Mutating a minibinder against urease subunit gamma

The target is the gamma subunit of urease, the enzyme that hydrolyses urea, from Actinomycetes. The site is a mostly helical surface with a hydrophobic middle, charged residues at either end and a strand along one edge.

Target sequence: MLLTPHEQDRLLLSYAAELARRRRARGLRLNHPEAVAILTDHILEGARDGRSVAELMASGRDVLGRDDVMEGVPEMLDDVQVEATFPDGTKLVTVHHPIA

Starting binder, 83 residues: GNALEKLGGGNPSIEEMEEAVEEAQEVIENGGSEDEIEKAVITLALLMYLIMRRMRKTDDKEEKKALKKLFKKIMKLLKKADQ

Predicted starting complex, target first:
Amino acid sequence: MLLTPHEQDRLLLSYAAELARRRRARGLRLNHPEAVAILTDHILEGARDGRSVAELMASGRDVLGRDDVMEGVPEMLDDVQVEATFPDGTKLVTVHHPIA
Amino acid sequence: GNALEKLGGGNPSIEEMEEAVEEAQEVIENGGSEDEIEKAVITLALLMYLIMRRMRKTDDKEEKKALKKLFKKIMKLLKKADQ
């Protein structure tokens, strides 16, 4: 049985985020794509857990700090926008300035 | 900007995504360090995610065809990086 497109893209994002988290655990400072993968996965998993858009907009700012990422990355991430599936439907979550 | 700058909320053009894939291809094919290859693999996986989401949203058949082509190219690169 083949995965649906939705299952495939979620799996790809989870894979990217897992790899990025392993690099973070090794003490490496993350580049831009690695930070985006972790932030996006946080939002997608929170939506599946039934957390509200407001909760995820707040918690998204607590995922990565400046010391977790390479110089310049916080300034490149003005916002992260994720269209996420919640138990009651698909909604857009925007986390502004996720790395203060 | 390039596709990498737009990963968080922009809509990179297919040309911008192709440029990012070519950069990752250079790293994988020309003997990048393990660190560089790990970064390229993460970038490629994230691009595949964005491509799949965009394919579901677009009604443009030519855009879907181009996105499928790019997706297949990325799959080949990920297979190569695993070797």

All structures and outcomes here are computed predictions, and none has been tested in the laboratory.

The binder lays its second helix across the site. Binder I42, A45, L46, M48 and Y49 face a patch that includes target L12, L13, Y15, A16, L19, P33 and V36. At one end of the helix, binder D35, E38 and K39 gather around target R23. At the other, binder R53 and K57 meet target E83, and binder R56 meets target D9. The binder's N-terminal loop reaches target H32, P33 and Q81. Each step mutates the current lead, the best design so far, beginning with the starting binder.

Step 1. K39M replaces a binder lysine that rests against target R23, placing two positive charges close together. Predicted binding is greatly reduced, and the starting design remains the lead. The methionine only grazes target R23, N31, E34 and M70. Binder E5 picks up target M76, but binder V41 loses target Y15 and binder F71 loses target L12. Despite the apparent repulsion, lysine may suit these polar surroundings, which include the acidic target E34.

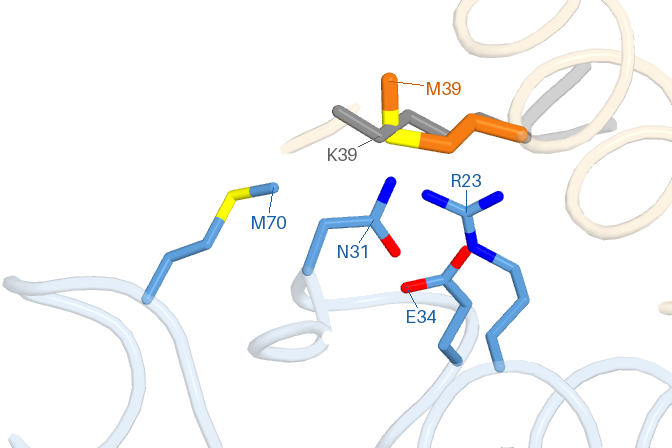
Binder mutation K39M, with the old side chain in gray, the new one in orange and target R23, N31, E34 and M70 in blue. Dashes in these pictures mark polar contacts in a single prediction; only those that persist from model to model count as bonds in the text.

Step 2. D35I puts a branched hydrocarbon in place of the binder aspartate that forms a salt bridge with target R23. The result is a large predicted loss, and the mutation is dropped. The model can no longer place the binder with confidence. Isoleucine cannot pair with arginine, which suggests that the salt bridge helps anchor this end of the helix.

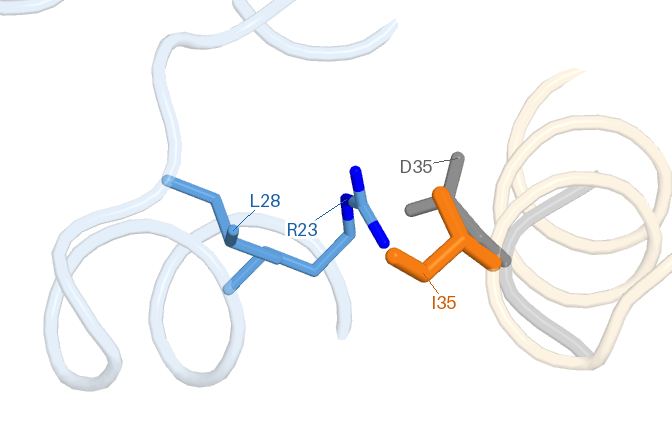
Binder mutation D35I beside target R23 and L28.

Step 3. I42T changes a binder isoleucine seated against target L19, A20 and E34. By the model, this variant is much less likely to bind, so I42 stays. No reliable binding arrangement emerges. Threonine keeps the branched shape but is smaller and carries a hydroxyl, so it probably covers less of the nonpolar surface and is harder to bury.

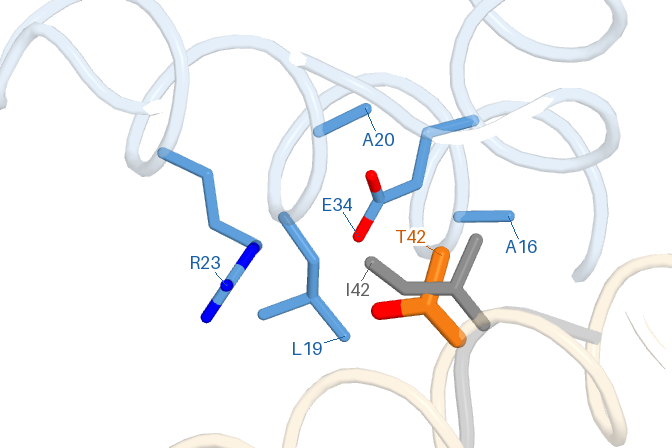
Binder mutation I42T among target A16, L19, A20, R23 and E34.

Step 4. K57F exchanges the binder lysine that pairs with target E83 for an aromatic residue. The modelled interface deteriorates, and the lead keeps its lysine. The phenylalanine still lies against E83 but offers no charge. Binder R53 also loses its salt bridge and hydrogen bond to E83, and binder G8 loses its backbone hydrogen bond with target Q81. The original charge pair may steady a wider set of polar contacts along the target strand.

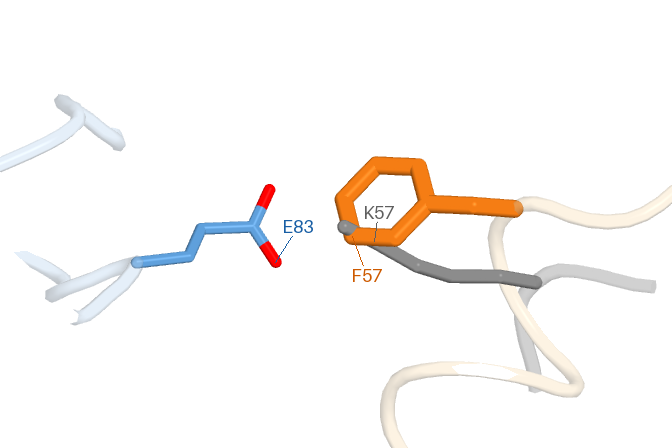
Binder mutation K57F next to target E83.

Step 5. D35Y substitutes tyrosine for the binder aspartate paired with target R23. Predicted binding is sharply reduced, and D35 is retained. The binder's position becomes too uncertain for new contacts to be read. Tyrosine can hydrogen bond or stack with arginine, yet it fares poorly as isoleucine does, pointing to a need for negative charge, small size or both.

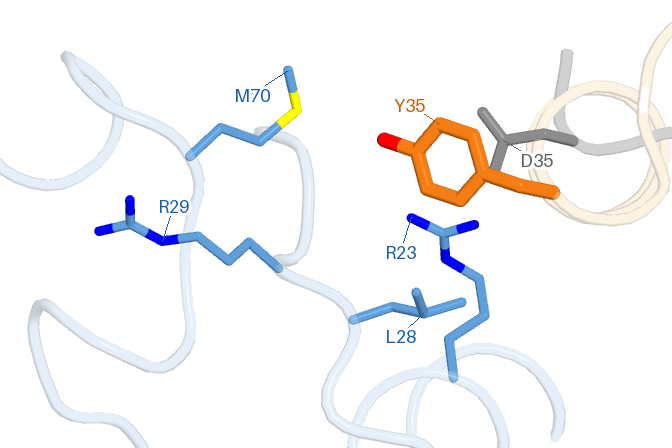
Binder mutation D35Y with target R23, L28, R29 and M70.

Step 6. I42R brings a long, positive side chain to the binder position touching target L19, A20 and E34. A large predicted loss follows, leaving the lead as it is. The model finds no dependable way to dock this variant. Although arginine could in principle pair with target E34, it would probably have to bury charge against a nonpolar surface, close to target R23.

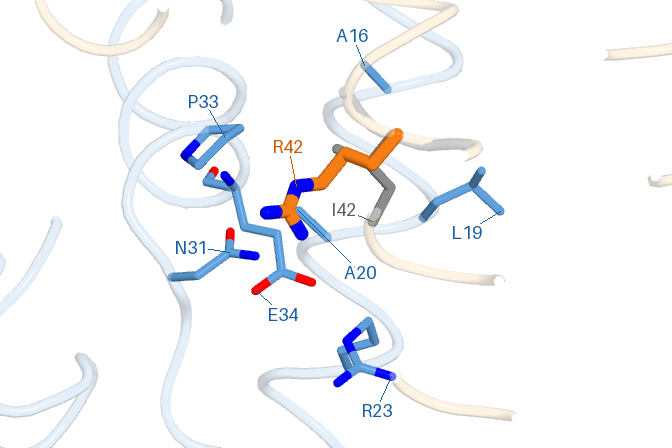
Binder mutation I42R, laid onto the earlier design's pose, with target A16, L19, A20, R23, N31, P33 and E34.

Step 7. L4N alters the binder's N-terminal loop, where the leucine makes a backbone hydrogen bond to target H32. Predicted binding is improved, and the L4N design becomes the current lead. The asparagine sits against target P33, and binder I42 now also reaches target A16. The hydrogen bond between binder G8 and target Q81 disappears, as does the contact of binder F71 with target L12. The loop may settle differently, but this mix of gains and losses does not clearly explain the improvement.

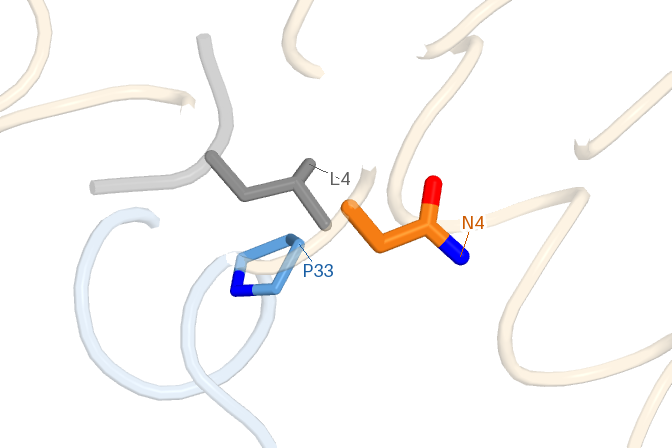
Binder mutation L4N near target P33, with the old binder laid onto the new pose.

Step 8. Y49M replaces the binder tyrosine that spans target D9, L13, T40 and L44. The model rates the variant far less likely to bind than the L4N lead, and it is set aside. Its placement on the target is uncertain. A slender, flexible methionine probably cannot fill the space taken by a broad, rigid ring, and it also lacks the polar tip.

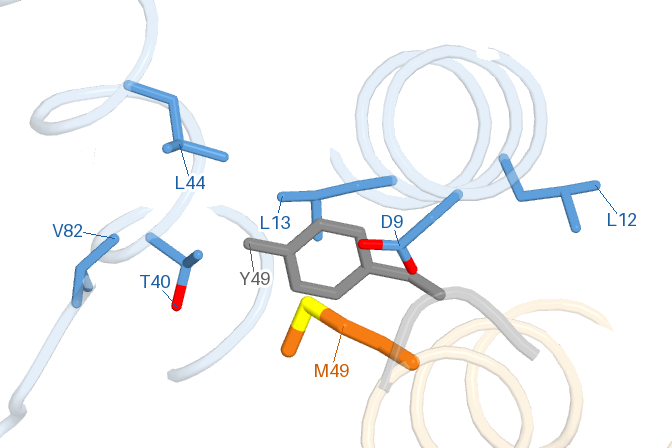
Binder mutation Y49M among target D9, L12, L13, T40, L44 and V82.

Step 9. M48L swaps one hydrophobic residue for another where the binder touches target L12. Predicted binding is essentially unchanged, and the lead keeps M48. Leucine preserves the contact with L12, while a salt bridge appears between binder K6 and target D78 without a clear net benefit. Either medium-sized nonpolar side chain seems able to cover this spot.

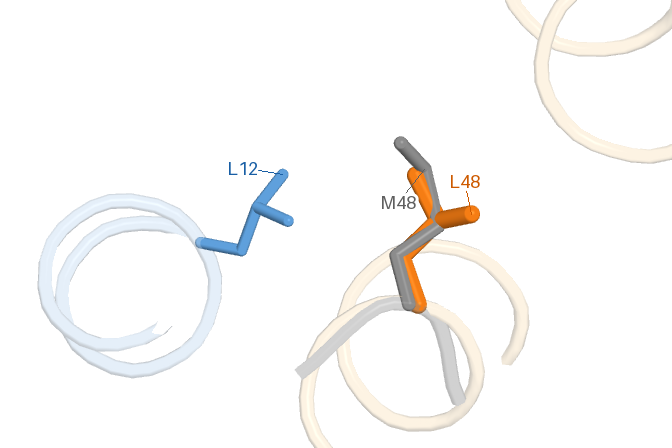
Binder mutation M48L beside target L12.

Step 10. I42Y introduces an aromatic ring at the binder isoleucine that, in the current lead, contacts target A16, L19, A20 and E34. The predicted loss is large, and the mutation is not carried forward. No trustworthy complex is obtained. Tyrosine is probably too bulky for a place where the binder and target helices run close together.

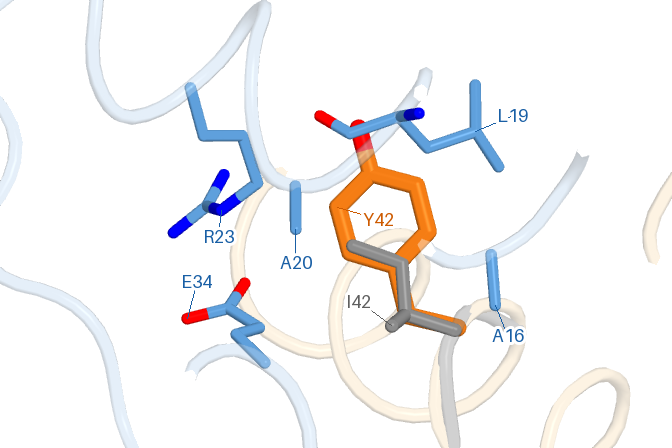
Binder mutation I42Y, laid onto the earlier design's pose, with target A16, L19, A20, R23 and E34.

Step 11. A45L enlarges the binder alanine that faces target Y15 and A16. The modelled interface improves greatly, making L4N/A45L the current lead. Leucine touches the same target residues, and no contact is gained or lost elsewhere. The identity of the partners therefore does not explain the gain. A plausible reason is that leucine fills the space against them more completely than a methyl group does, burying more nonpolar surface.

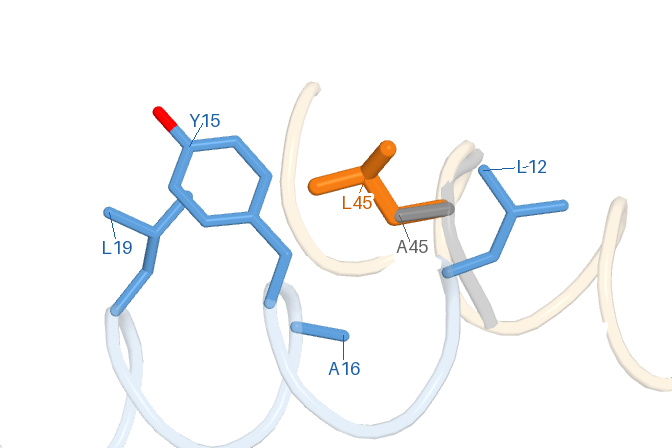
Binder mutation A45L with target L12, Y15, A16 and L19.

Step 12. Q25E adds a negative charge on the binder's first helix, at a glutamine with no consistent contact to the target. There is no appreciable predicted gain or loss, so the lead retains Q25. The glutamate finds no lasting partner on the target either. This position probably lies too far from the interface for the added charge to matter.

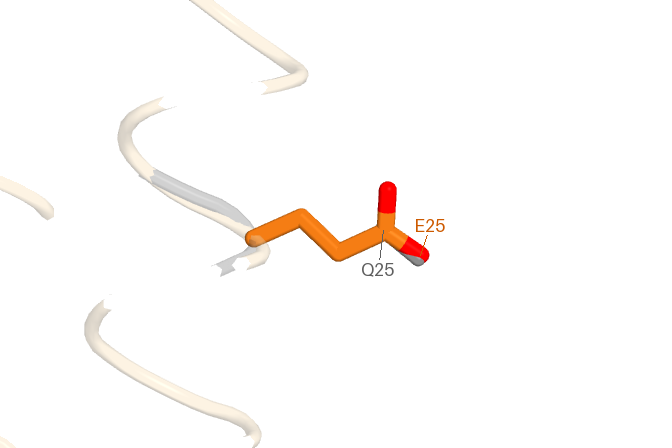
Binder mutation Q25E, with no target residue near enough to be drawn.

Step 13. L45V shortens the binder leucine lying against target Y15 and A16. Predicted binding is reduced, and leucine stays. Valine touches target L12 as well as Y15 and A16, and binder L46 gains target A37. However, binder I42 loses target A20 and binder Y49 loses target L44. The shorter side chain, branched next to the backbone, may seat the helix differently and loosen the packing on either side.

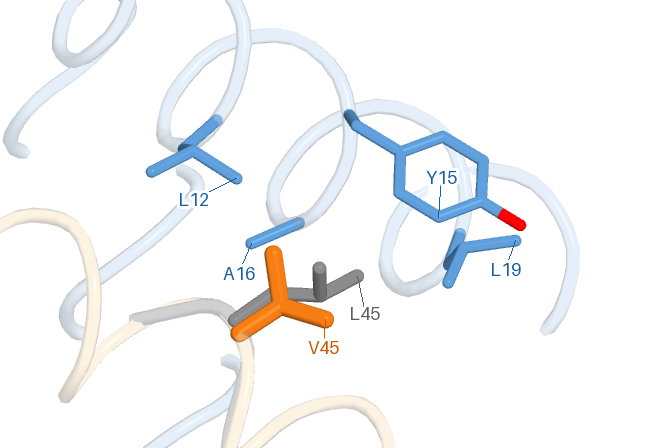
Binder mutation L45V with target L12, Y15, A16 and L19.

Step 14. N4F places a phenylalanine in the binder loop, where the asparagine rests on target M76 in the current lead. By the model, the variant is about as likely to bind as the lead, which keeps N4. The ring lies on target P33, binder L7 loses its own contact with that proline, and binder K39 gains target N31. One loop residue may simply take over from another. Since a small polar residue and a large nonpolar one perform alike, polarity alone is unlikely to explain the gain in step 7.

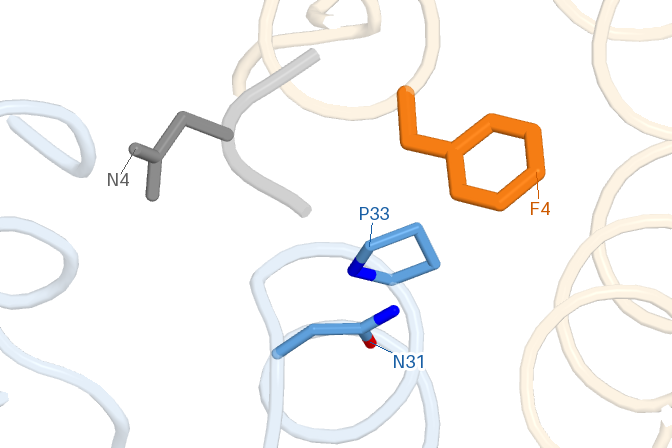
Binder mutation N4F near target N31 and P33, with the old binder laid onto the new pose.

Step 15. L45W puts tryptophan in place of the binder leucine that contacts target Y15 and A16. The outcome is a predicted loss, and the lead is unaltered. Tryptophan reaches target L12, Y15 and A16, and binder L46 gains target A37, but binder M52 parts from target P5. The large ring may nudge the helix out of its preferred seat. Alanine, valine and tryptophan all trail leucine, which suggests that matching size and shape matters more here than touching additional residues.

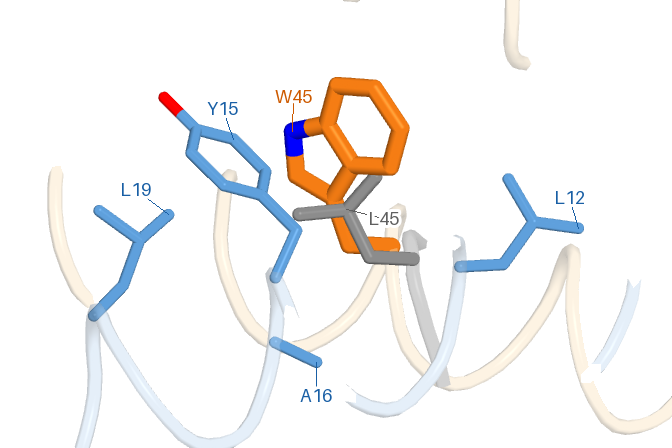
Binder mutation L45W with target L12, Y15, A16 and L19.

Step 16. I42L moves the branch point of the binder side chain that now meets target L19, A20 and E34. Predicted binding is greatly reduced, so isoleucine is kept. The model cannot settle on a position for this binder. Leucine matches isoleucine in size and is similarly hydrophobic, so together with the threonine, arginine and tyrosine results, this implies a need for isoleucine's particular shape.

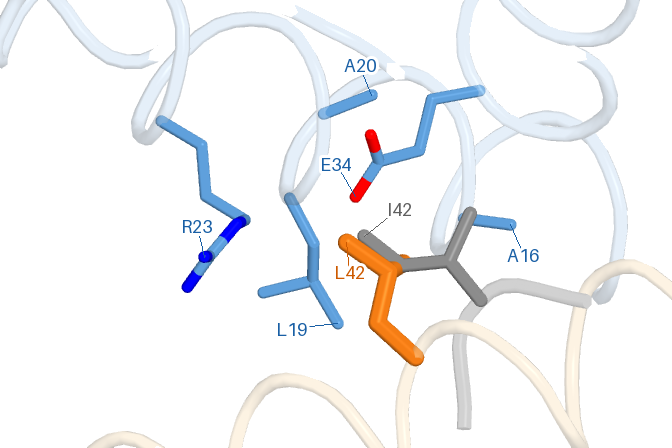
Binder mutation I42L among target A16, L19, A20, R23 and E34.

Step 17. K39H replaces the binder lysine lying against the like-charged target R23. The variant is less likely to bind, by the model, and K39 remains. Histidine hydrogen bonds to target R23, N31 and E34 and sits against N31 and M70. These contacts look favorable and do not account for the loss. Neither methionine nor a mostly neutral histidine matches lysine, so its positive charge may be useful near target E34, although no salt bridge is seen there.

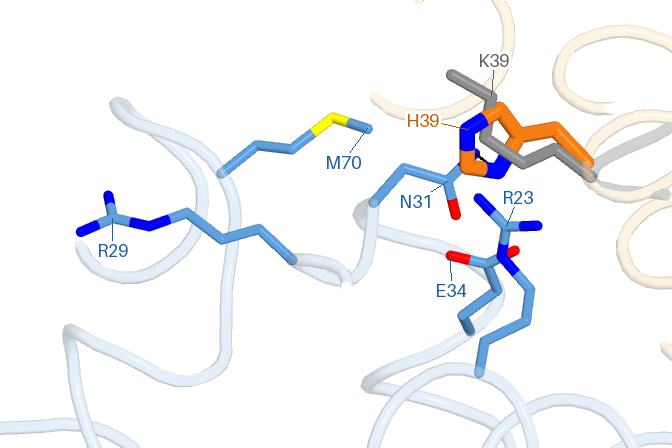
Binder mutation K39H with target R23, R29, N31, E34 and M70.

Step 18. R53G removes the side chain of the binder arginine that hydrogen bonds to the backbone of target E83. The modelled interface deteriorates, and the mutation is discarded. Glycine makes only a glancing contact with target D9, and binder R56 loses target P5. The missing hydrogen bond is a likely cause, and the flexibility of glycine may also weaken this end of the helix.

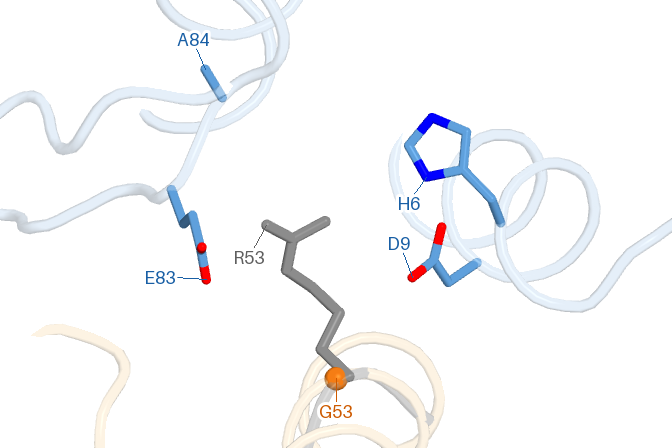
Binder mutation R53G with target H6, D9, E83 and A84.

Step 19. L46I changes the branching of the binder leucine that rests on target P33 and V36. This brings a large predicted loss, and the lead keeps L46. Isoleucine contacts target A37 instead of P33 and V36. Branching nearer the backbone probably directs its bulk away from the surface that leucine covers. As at binder position 42, the two isomers do not appear interchangeable.

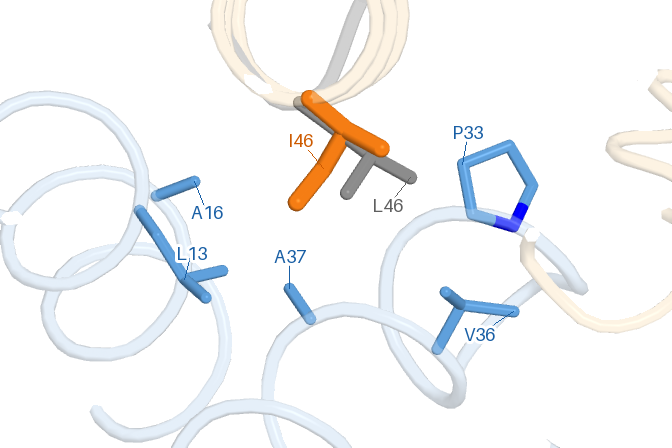
Binder mutation L46I among target L13, A16, P33, V36 and A37.

The best design overall is L4N/A45L. Its predicted binding is greatly improved over the starting binder, and its interface is modelled with confidence.

Final sequence: GNANEKLGGGNPSIEEMEEAVEEAQEVIENGGSEDEIEKAVITLLLLMYLIMRRMRKTDDKEEKKALKKLFKKIMKLLKKADQ

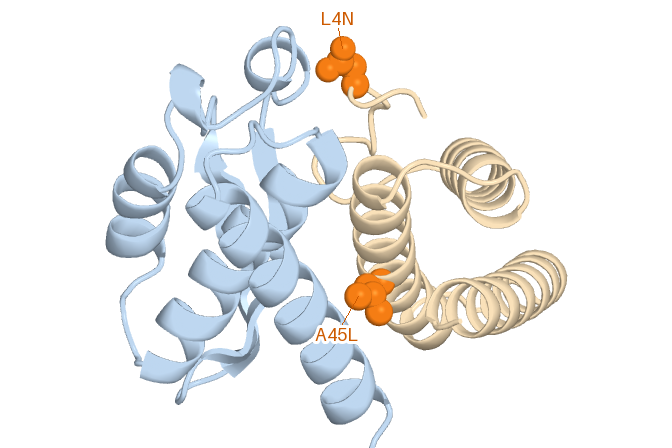
The whole final complex, with the target in pale blue, the binder in pale orange and the side chains changed by L4N/A45L as orange spheres.

Against this target, the predictions favor a helix with a closely fitted hydrophobic face. Binder position 42 does best with isoleucine against target L19, A20 and E34, position 45 with leucine against target Y15 and A16, and position 46 with leucine against target P33 and V36. Binder position 49 favors tyrosine over methionine across target D9, L13, T40 and L44. Binder position 48 is more forgiving, accepting methionine or leucine against target L12.

The predictions also favor complementary polar residues at both ends of that face. Binder D35 pairs with target R23, alongside binder E38, which bridges to target R23 and R26 but is not varied here. Binder position 39 prefers lysine to methionine or histidine despite the neighboring arginine. At the far end, binder R53 and K57 hold the backbone and the charge of target E83. In the binder loop, asparagine at position 4 does better than leucine, and phenylalanine does about as well as asparagine.

The changes to avoid, by the model, are trading the charged anchors for uncharged residues, putting polar or bulky side chains at binder position 42, and going smaller or much larger than leucine at binder position 45. Even an exchange between leucine and isoleucine at binder position 42 or 46 carries a large predicted cost, so the center of this site appears to select for side-chain shape as well as hydrophobicity.